Biochemist: Our target is a bacterial virulence factor domain-containing protein, possibly just one domain of it: MAELTVIRWRDIPAQVTAKEGRTTARRLLPDRFQEAIDEAALRAGLFGTDDYLAEWQRDTKPCGDDLEAAVEEEATRIDTAYPVDVLETLARAGGLREGTPA

The starting binder is a nanobody: QLQLQESGPGLVKPSETLSLTCTVSGGPVIAIGVKNGWIRQPPGKGLEWIGHIYYTGKTFYNPSLENRVTISVDTSKNQFSLKLSSVTAADTAVYYCARVVFTFGPDSPSELEYRGQGTLVTVSS

In silico complex, binder last:
Amino acid sequence: MAELTVIRWRDIPAQVTAKEGRTTARRLLPDRFQEAIDEAALRAGLFGTDDYLAEWQRDTKPCGDDLEAAVEEEATRIDTAYPVDVLETLARAGGLREGTPA
Amino acid sequence: QLQLQESGPGLVKPSETLSLTCTVSGGPVIAIGVKNGWIRQPPGKGLEWIGHIYYTGKTFYNPSLENRVTISVDTSKNQFSLKLSSVTAADTAVYYCARVVFTFGPDSPSELEYRGQGTLVTVSS
């Protein structure tokens, strides 16, 4: 069964992967996502620490058999859902959406 | 194969600008996913991150230093640089240039780090 995983640092996405058996497709999200993660980690006091590494999370769900299409669709959805101003707000909040416990 | 080499004056007078250059060999200074930056170690203290510049040109600086730091890239010389203004004796340290490249990983994006050998900069009259 094919599965799609979004890798994120706290609430900021970074990478989309789709996998079925030994076959994988992957996409890094646009540069602004990694930039936001670095700023969030710095503001949270985690930049360069083991605690920074502990904040990486994975969200996994079933996907279709066309792995390249699955990652492209999800990456496009995320790209659309996270314009620069949304990422800047997340970054200033340490990578946490409102109401998310630290 | 890829190597980083720091260069610049080892002695800087107080209130002046510390200026260092990192020459990249074995690969281009700019490449997708690359961050180039600087760290330092004052005598008897731990490493302190100074800042970095993304391959896009965006800069990110340690807040305790950010109003004094400029990091820039010169693609024609395959170099990136540090300028730290208004130095005091507290800025005496071994300075290292560093480069981080993101790649895919199973649990998080993986990072490859390259670092120069370091250069001592002394701030003294």
């Amino acid at each position: 069964m094919a599965e799609l995983t979004v890798i994120r640092w706290r609430d900021i996405p970074a990478q989309v992967t789709a996998k079925e058996g030994r076959t994988t497709a992957r996409r890094l999200l646009p540069d602004r996502f990694q930039e936001a993660i670095d700023e969030a980690a710095l503001r949270a006091g985690l930049f360069g620490t083991d605690d920074y590494l502990a904040e990486w999370q994975r969200d996994t769900k079933p996907c279709g058999d066309d792995l390249e299409a699955a990652v492209e669709e999800e990456a496009t959805r995320i790209d659309t859902a996270y314009p620069v101003d949304v990422l800047e707000t997340l970054a200033r909040a340490g990578g946490l959406r409102e109401g998310t416990p630290a | 194969q890829l190597q980083l080499q720091e260069s610049g004056p080892g002695l800087v007078k107080p209130s002046e600008t510390l200026s260092l250059t990192c020459t990249v060999s074995g690969g281009p200074v700019i490449a997708i996913g690359v961050k180039n930056g600087w760290i330092r170690q004052p005598p008897g203290k731990g490493l302190e991150w100074i800042g970095h510049i993304y391959y896009t040109g965006k800069t990110f600086y340690n807040p305790s230093l950010e109003n004094r730091v400029t990091i820039s890239v010169d693609t024609s010389k395959n170099q990136f640089s540090l300028k730290l203004s208004s130095v005091t004796a507290a800025d005496t340290a071994v300075y290292y240039c560093a480069r981080v490249v993101f790649t895919f990983g199973p649990d998080s994006p993986s990072e490859l780090e390259y670092r120069g050998q370091g250069t001592l900069v002394t701030v003294s009259s």

How does it sit on the target?

Structural biologist: Every structure and binding effect here is predicted by computation, not measured. I number each chain sequentially, without an antibody scheme. The binder's CDR2 lies along an acidic target helix bearing Asp31, Glu35, Asp38 and Glu39, and Lys35 of CDR1 forms a salt bridge with that Asp38. Framework Trp49 and Pro63 cover target Leu42, while CDR3 reaches the target's strands around Arg26, Trp56 and Arg58.

Biochemist: Phe60 in CDR2 rests against target Asp38, Glu39, Leu42 and Phe47. Does F60T cost us any binding?

Structural biologist: Yes, predicted binding drops, and the nanobody has no reliable placement. Threonine is probably too small to cover the surface the ring spans.

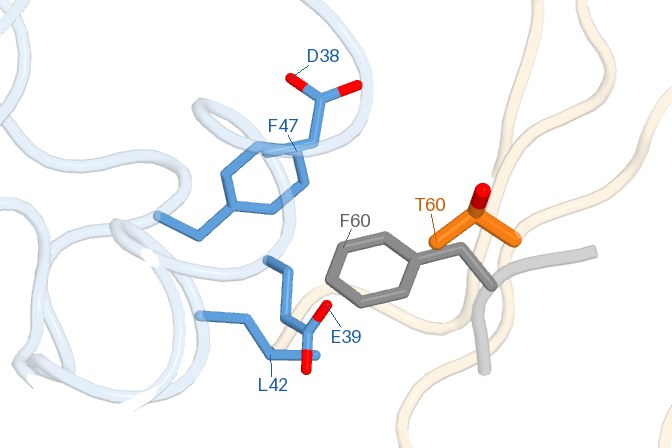
F60T, with the old side chain gray, the new one orange, and target Asp38, Glu39, Leu42 and Phe47 blue. Throughout, dashed lines are the polar contacts of just the one model drawn; only those that persist from model to model count as bonds in the text.

Biochemist: Tyr54 in CDR2 touches target Glu35 and hydrogen-bonds to Asp38. Which binds more tightly, Y54L or the starting design?

Structural biologist: Y54L, by a wide predicted margin, so we carry it forward. Leucine lies against target Gln34 and Glu35. Binder Lys35 gains a hydrogen bond to target Tyr52, and binder Thr56 meets target Glu35. Meanwhile, binder Lys58 loses its salt bridge to that glutamate, and binder Phe60 leaves target Leu42. The more compact leucine may let the loop settle better against the helix.

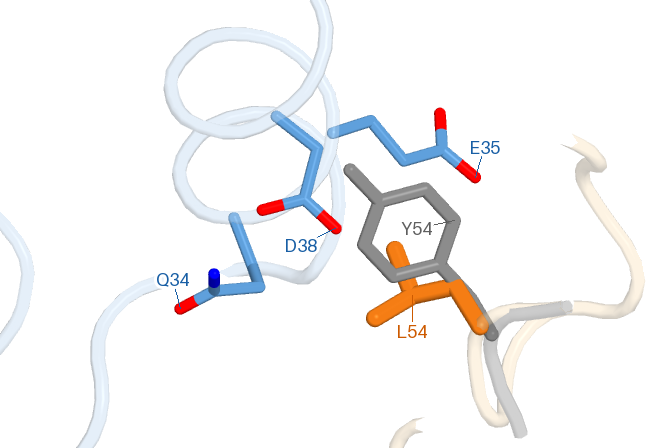
Y54L near target Gln34, Glu35 and Asp38, with the old binder laid onto the new pose.

Biochemist: Binder Phe60 now sits on target Asp38 and Glu39. What would you anticipate from F60R?

Structural biologist: A steep predicted decline from the best design so far. Yet arginine forms salt bridges with both acids, hydrogen-bonds to the target's Glu35 backbone and touches its Leu42. Those contacts don't explain the loss, though the charge pairs may fail to repay the cost of shedding water.

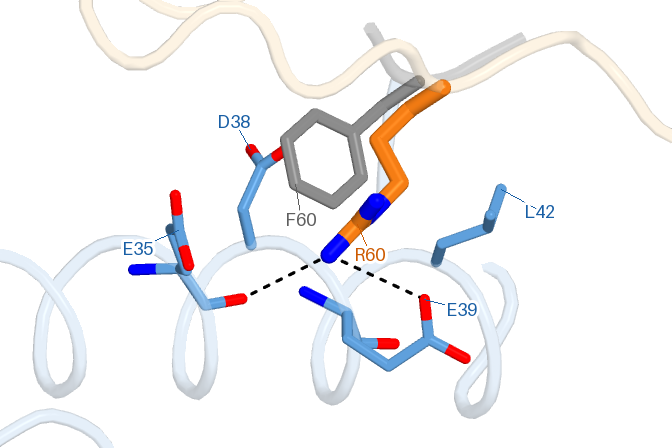
F60R beside target Glu35, Asp38, Glu39 and Leu42.

Biochemist: Which way does affinity move if F60T replaces that same ring, now with Y54L present?

Structural biologist: Sharply downward, in the prediction. Threonine touches target Leu42 and Phe47 but gives up Asp38 and Glu39, suggesting that the ring's broad face against the helix matters.

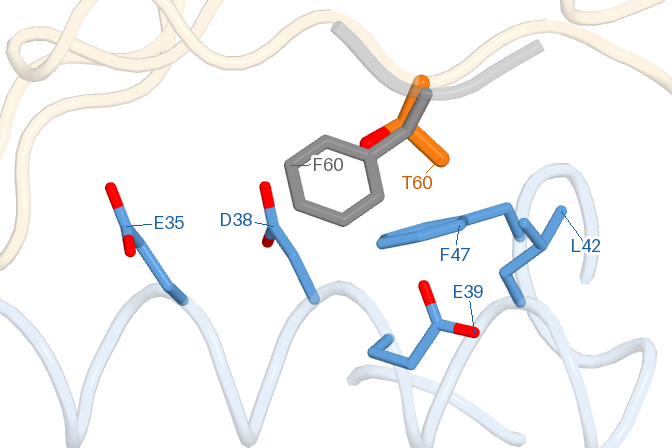
F60T beside target Glu35, Asp38, Glu39, Leu42 and Phe47.

Biochemist: Asp107 in CDR3 hydrogen-bonds through its backbone to target Arg58. Would you sort D107A as stronger, weaker or unchanged?

Structural biologist: Unchanged in predicted binding. Alanine makes no lasting target contact, so this interaction seems dispensable. We keep the aspartate.

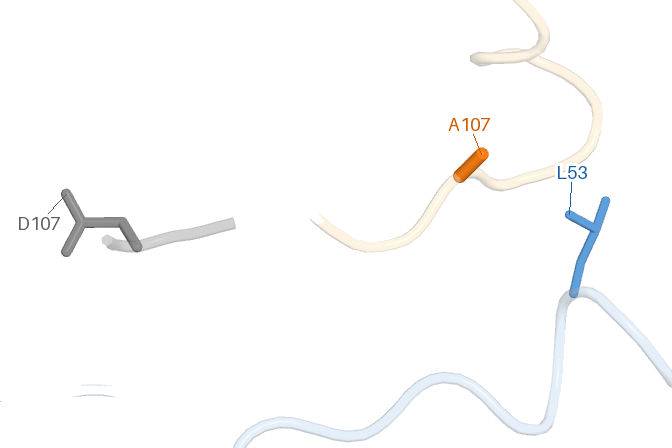
D107A and target Leu53, with the old binder laid onto the new pose.

Biochemist: Glu111 in CDR3 only grazes target Tyr52 and Leu53. What's E111Y likely to do to binding?

Structural biologist: Likely nothing, the prediction says. Tyrosine leans on target Leu53, but apparently gains too little from it to matter. Glutamate stays.

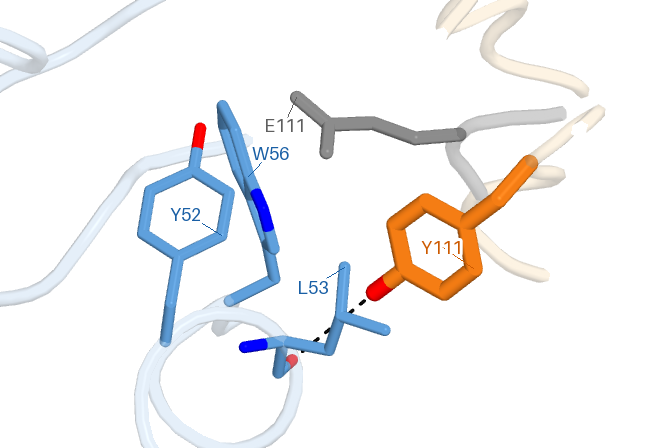
E111Y near target Tyr52, Leu53 and Trp56.

Biochemist: Binder Tyr55 hydrogen-bonds to target Asp31 and touches Gln34. In CDR3, Phe102 meets target Ala14 and Trp56, while Phe104 contacts target Ile7, Gln15, Arg26 and Trp56. Does Y55N+F102W+F104P cost us anything?

Structural biologist: Yes, modelled binding weakens. Asparagine keeps the bond to target Asp31, tryptophan adds target Leu28, Gln34 and Ile37, and proline sits on target Arg26 and Leu28. However, the backbone hydrogen bond to Arg26 disappears, and binder positions 54 and 55 both leave Gln34. These losses may outweigh the gains, but I can't blame any one mutation.

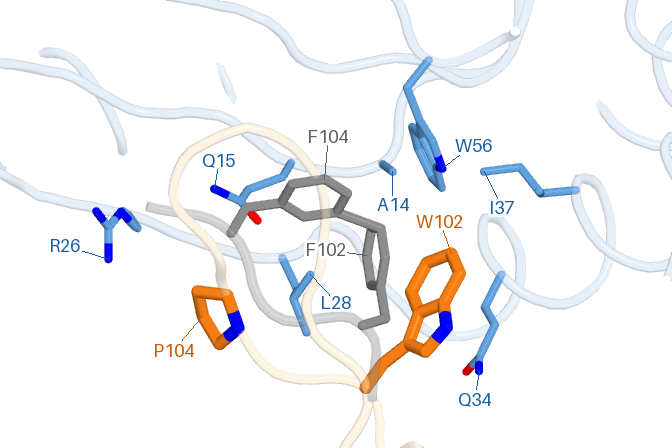
F102W and F104P among target Ala14, Gln15, Arg26, Leu28, Gln34, Ile37 and Trp56.

Biochemist: Binder Lys35 bonds to target Asp38 and Tyr52, binder Leu54 lies on target Gln34 and Glu35, and Pro106 in CDR3 touches target Lys19. Which binds more tightly, K35G+L54N+P106R or the best design so far?

Structural biologist: The best design so far is predicted to be much tighter. The variant finds no convincing pose. Losing both the lysine's charge and the leucine's nonpolar surface is a plausible cause, although the mutations can't be separated.

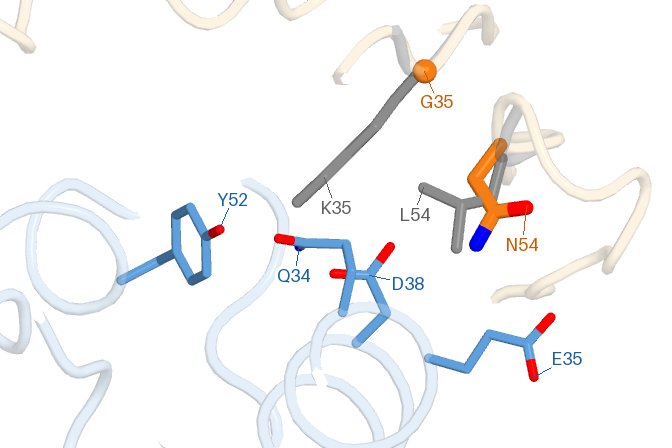
L54N and K35G near target Gln34, Glu35, Asp38 and Tyr52, with the variant laid onto the earlier pose.

Biochemist: Along the helix, binder Leu54 covers target Gln34 and Glu35, binder Tyr55 meets target Asp31 and Gln34, and binder Phe60 covers target Asp38 and Glu39. What would you anticipate from L54V+Y55A+F60W?

Structural biologist: A large decline in computed binding. Valine only brushes target Asp38, alanine holds no steady contact, and tryptophan shifts to target Glu35 and Asp38. Shrinking two side chains while enlarging another probably spoils CDR2's fit.

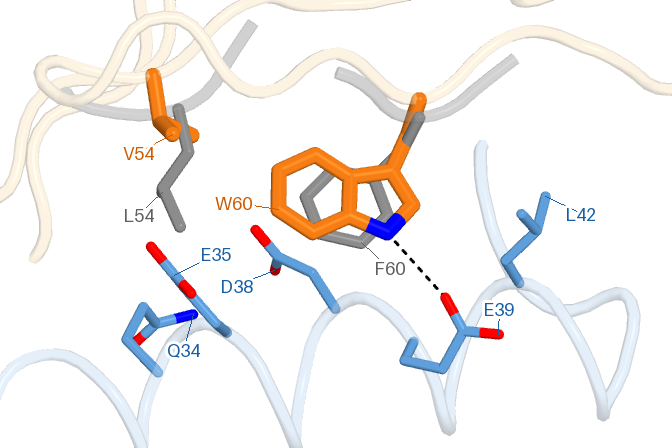
F60W and L54V against target Gln34, Glu35, Asp38, Glu39 and Leu42.

Biochemist: Gly105 in CDR3 hardly reaches target Ile7 and Arg26. Which way does affinity move with G105R?

Structural biologist: Upward, as modelled, so G105R joins Y54L in the best design so far. The new residue's backbone hydrogen-bonds to target Arg58, and binder Ser110 comes against target Trp56. No new salt bridge appears, so the benefit may come from replacing a flexible glycine and reshaping the loop.

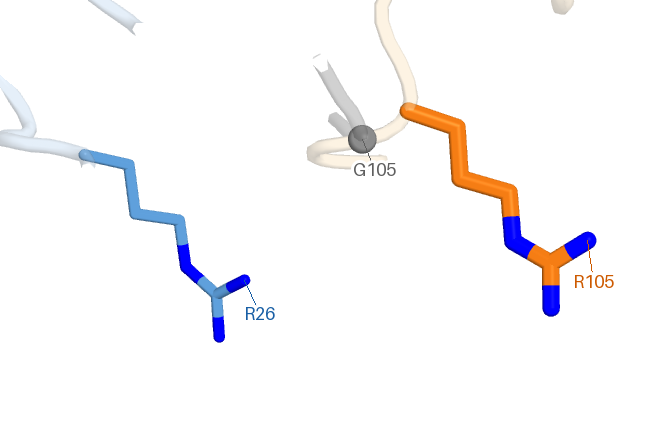
G105R near target Arg26.

Biochemist: His52 in CDR2 hydrogen-bonds to target Asp38 and touches Phe47. Is H52Y a stronger binder, a weaker one, or no change?

Structural biologist: A far weaker one by prediction, with no dependable pose. The longer tyrosine probably cannot fit here while keeping histidine's hydrogen bond.

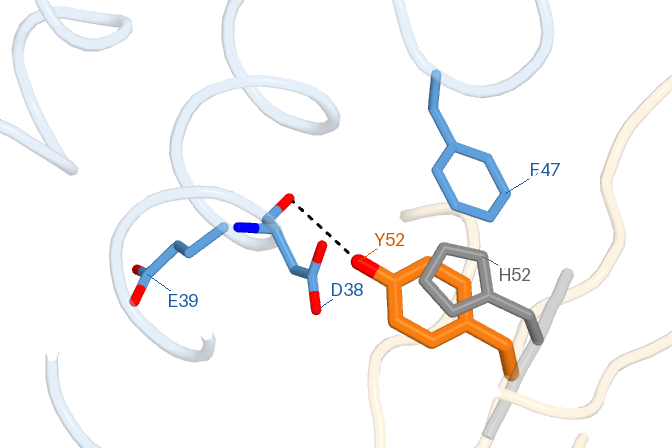
H52Y beside target Asp38, Glu39 and Phe47.

Biochemist: Ser108 in CDR3 makes a backbone hydrogen bond to target Arg58. What's S108Q likely to do?

Structural biologist: Likely nothing to predicted binding. Glutamine makes the same bond, presumably because it doesn't depend on the side chain. Serine stays.

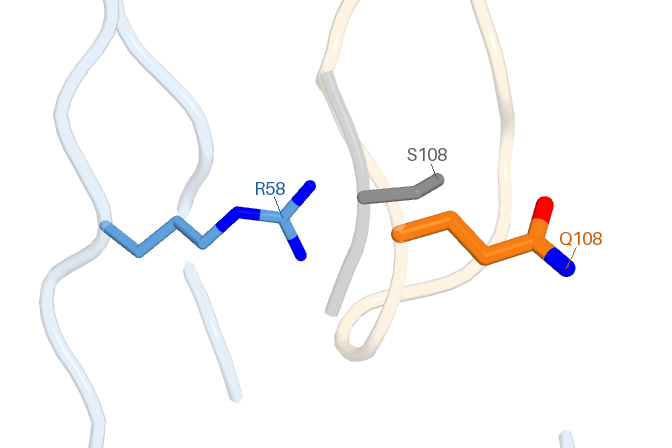
S108Q beside target Arg58.

Biochemist: Binder Lys35 holds target Asp38 and Tyr52, Thr56 in CDR2 touches target Asp31 and hydrogen-bonds to Glu35, and Thr103 in CDR3 skims target Gln15. Does K35W+T56Y+T103N cost us binding?

Structural biologist: Yes, the predicted loss is large, and no trustworthy pose emerges. Bulky rings may crowd the helix, and the lysine's salt bridge is necessarily gone, but each mutation's share is unknown.

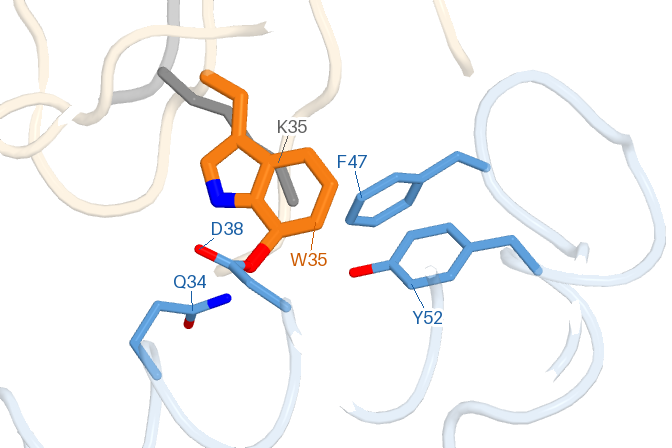
K35W among target Gln34, Asp38, Phe47 and Tyr52.

Biochemist: Binder Phe60 still lies over target Asp38 and Glu39. Which binds more tightly, F60N or the best design so far?

Structural biologist: The best design so far, by a large computed margin. The variant can't be placed with confidence. Like threonine and arginine, asparagine seems a poor substitute for a flat, nonpolar ring.

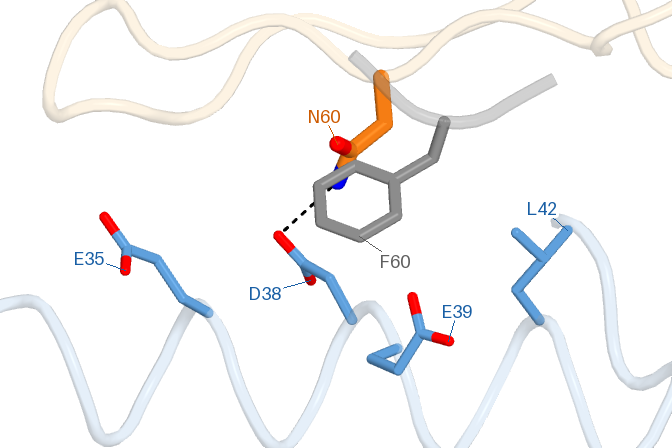
F60N beside target Glu35, Asp38, Glu39 and Leu42.

Biochemist: Ser110 in CDR3 touches target Trp56. What would you anticipate from S110F?

Structural biologist: Essentially no change in expected binding. Phenylalanine keeps that contact and adds target Ile7 and Arg58. The contacts don't explain why this brings no benefit, and we retain serine.

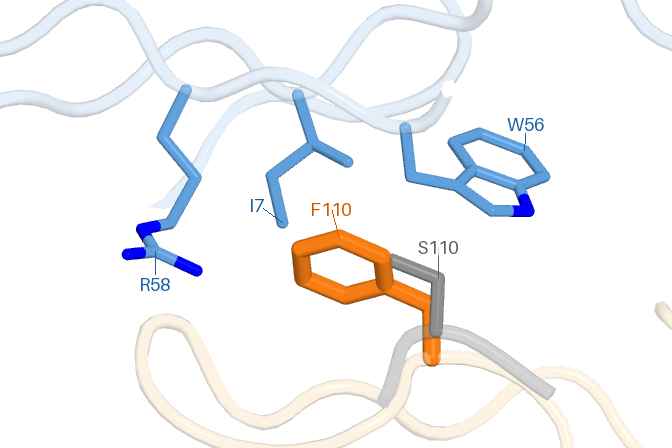
S110F against target Ile7, Trp56 and Arg58.

Biochemist: Ile32 in CDR1 just brushes target Leu28. Binder Tyr55 contacts target Asp31 and Gln34, and binder Phe104 now rests on target Gln15 and Arg26. Which way does affinity move with I32R+Y55H+F104T?

Structural biologist: Upward, in the prediction, and all three carry forward. Arginine lies along target Leu28, hydrogen-bonds to the Leu29 backbone and forms a salt bridge with Asp31. Histidine keeps the hydrogen bond to that aspartate, threonine stays on target Arg26, and binder Phe102 trades target Gln15 for Gln34. Arginine's reach to the acidic helix could explain the gain, but no design isolates it.

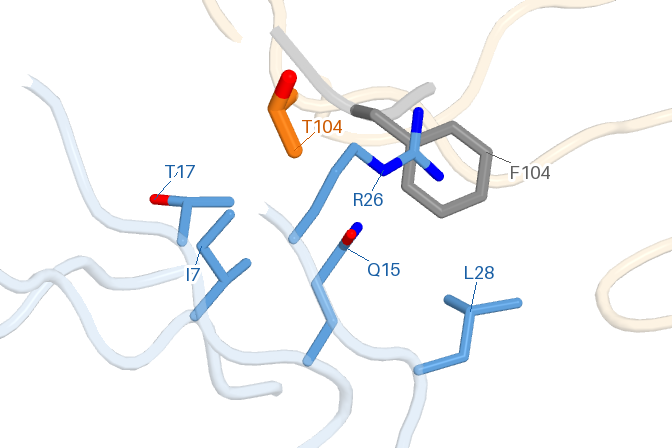
F104T near target Ile7, Gln15, Thr17, Arg26 and Leu28.

Biochemist: Pro106 in CDR3 now has only glancing contact with target Arg58. Is P106E stronger, weaker or unchanged?

Structural biologist: Unchanged, as computed, so proline stays. Binder Gly33 gains a backbone hydrogen bond to target Gln34, but the glutamate scarcely meets Arg58, probably too little for a useful charge pair.

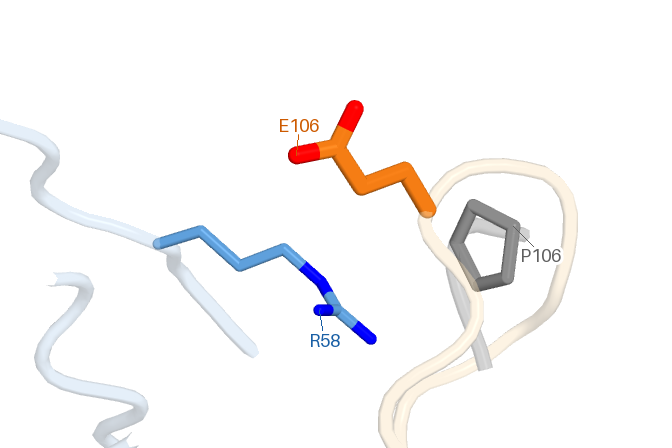
P106E near target Arg58.

Biochemist: Binder Glu111 now hydrogen-bonds to target Tyr52 and nestles against it and Trp56. What's E111F likely to do?

Structural biologist: Likely diminish binding greatly, by prediction. Phenylalanine finds no stable contact. Binder Lys35 loses target Tyr52, and binder Thr104 and Ser110 lose target Arg26 and Trp56 respectively, though other contacts form. E111Y may be tolerated in the earlier design because the glutamate there is hardly engaged, or because tyrosine keeps a polar group.

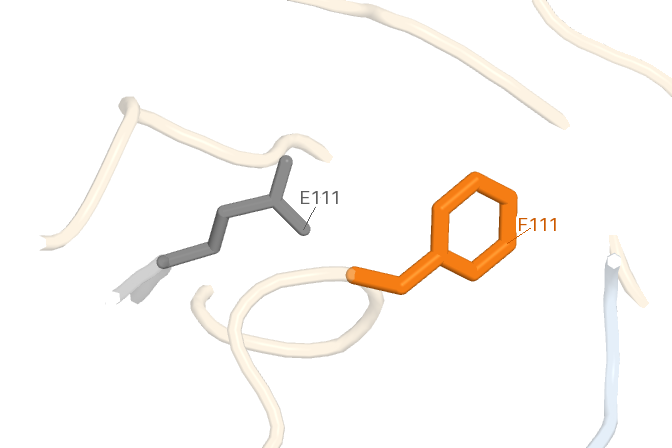
E111F, with the old binder laid onto the new pose.

Biochemist: Which design ranks best overall?

Structural biologist: I32R+Y54L+Y55H+F104T+G105R, which has a confidently modelled interface and is predicted to bind far better than the start: QLQLQESGPGLVKPSETLSLTCTVSGGPVIARGVKNGWIRQPPGKGLEWIGHILHTGKTFYNPSLENRVTISVDTSKNQFSLKLSSVTAADTAVYYCARVVFTTRPDSPSELEYRGQGTLVTVSS

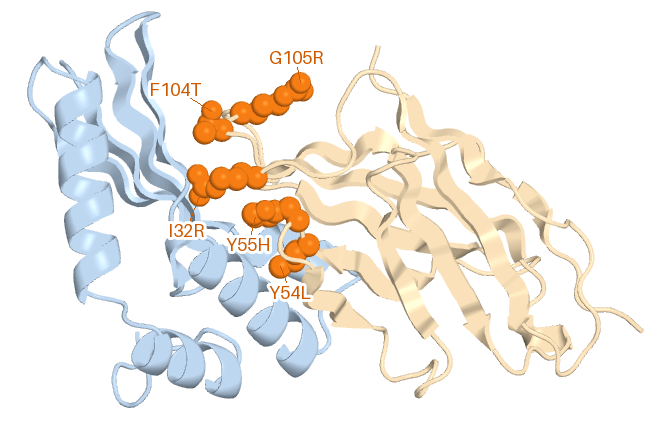
The whole final complex, with the target pale blue, the binder pale orange and the side chains that differ from the start as orange spheres.

Biochemist: So what does this target want from a binder?

Structural biologist: The predictions favor well-placed charges and hydrogen bonds along the acidic helix: binder Lys35 and His52 at target Asp38, binder Thr56 at target Glu35, and, judging from a combined change, binder Arg32 and His55 at target Asp31. The same helix also favors nonpolar cover, with leucine at binder position 54, phenylalanine at 60, and framework Trp49 and Pro63 over target Leu42.

In CDR3, the favored design has an aromatic Phe102 between the target's helix and strands, arginine rather than glycine at 105, and a polar Glu111 at target Tyr52. Binder positions 106, 107, 108 and 110 tolerate the single mutations considered, without gain.

The predictions argue against small polar residues or arginine at binder position 60, tyrosine at 52, phenylalanine in place of an engaged Glu111, and combinations that remove Lys35 or shrink Leu54. Extra contacts, even salt bridges, seem to help only when the existing fit survives.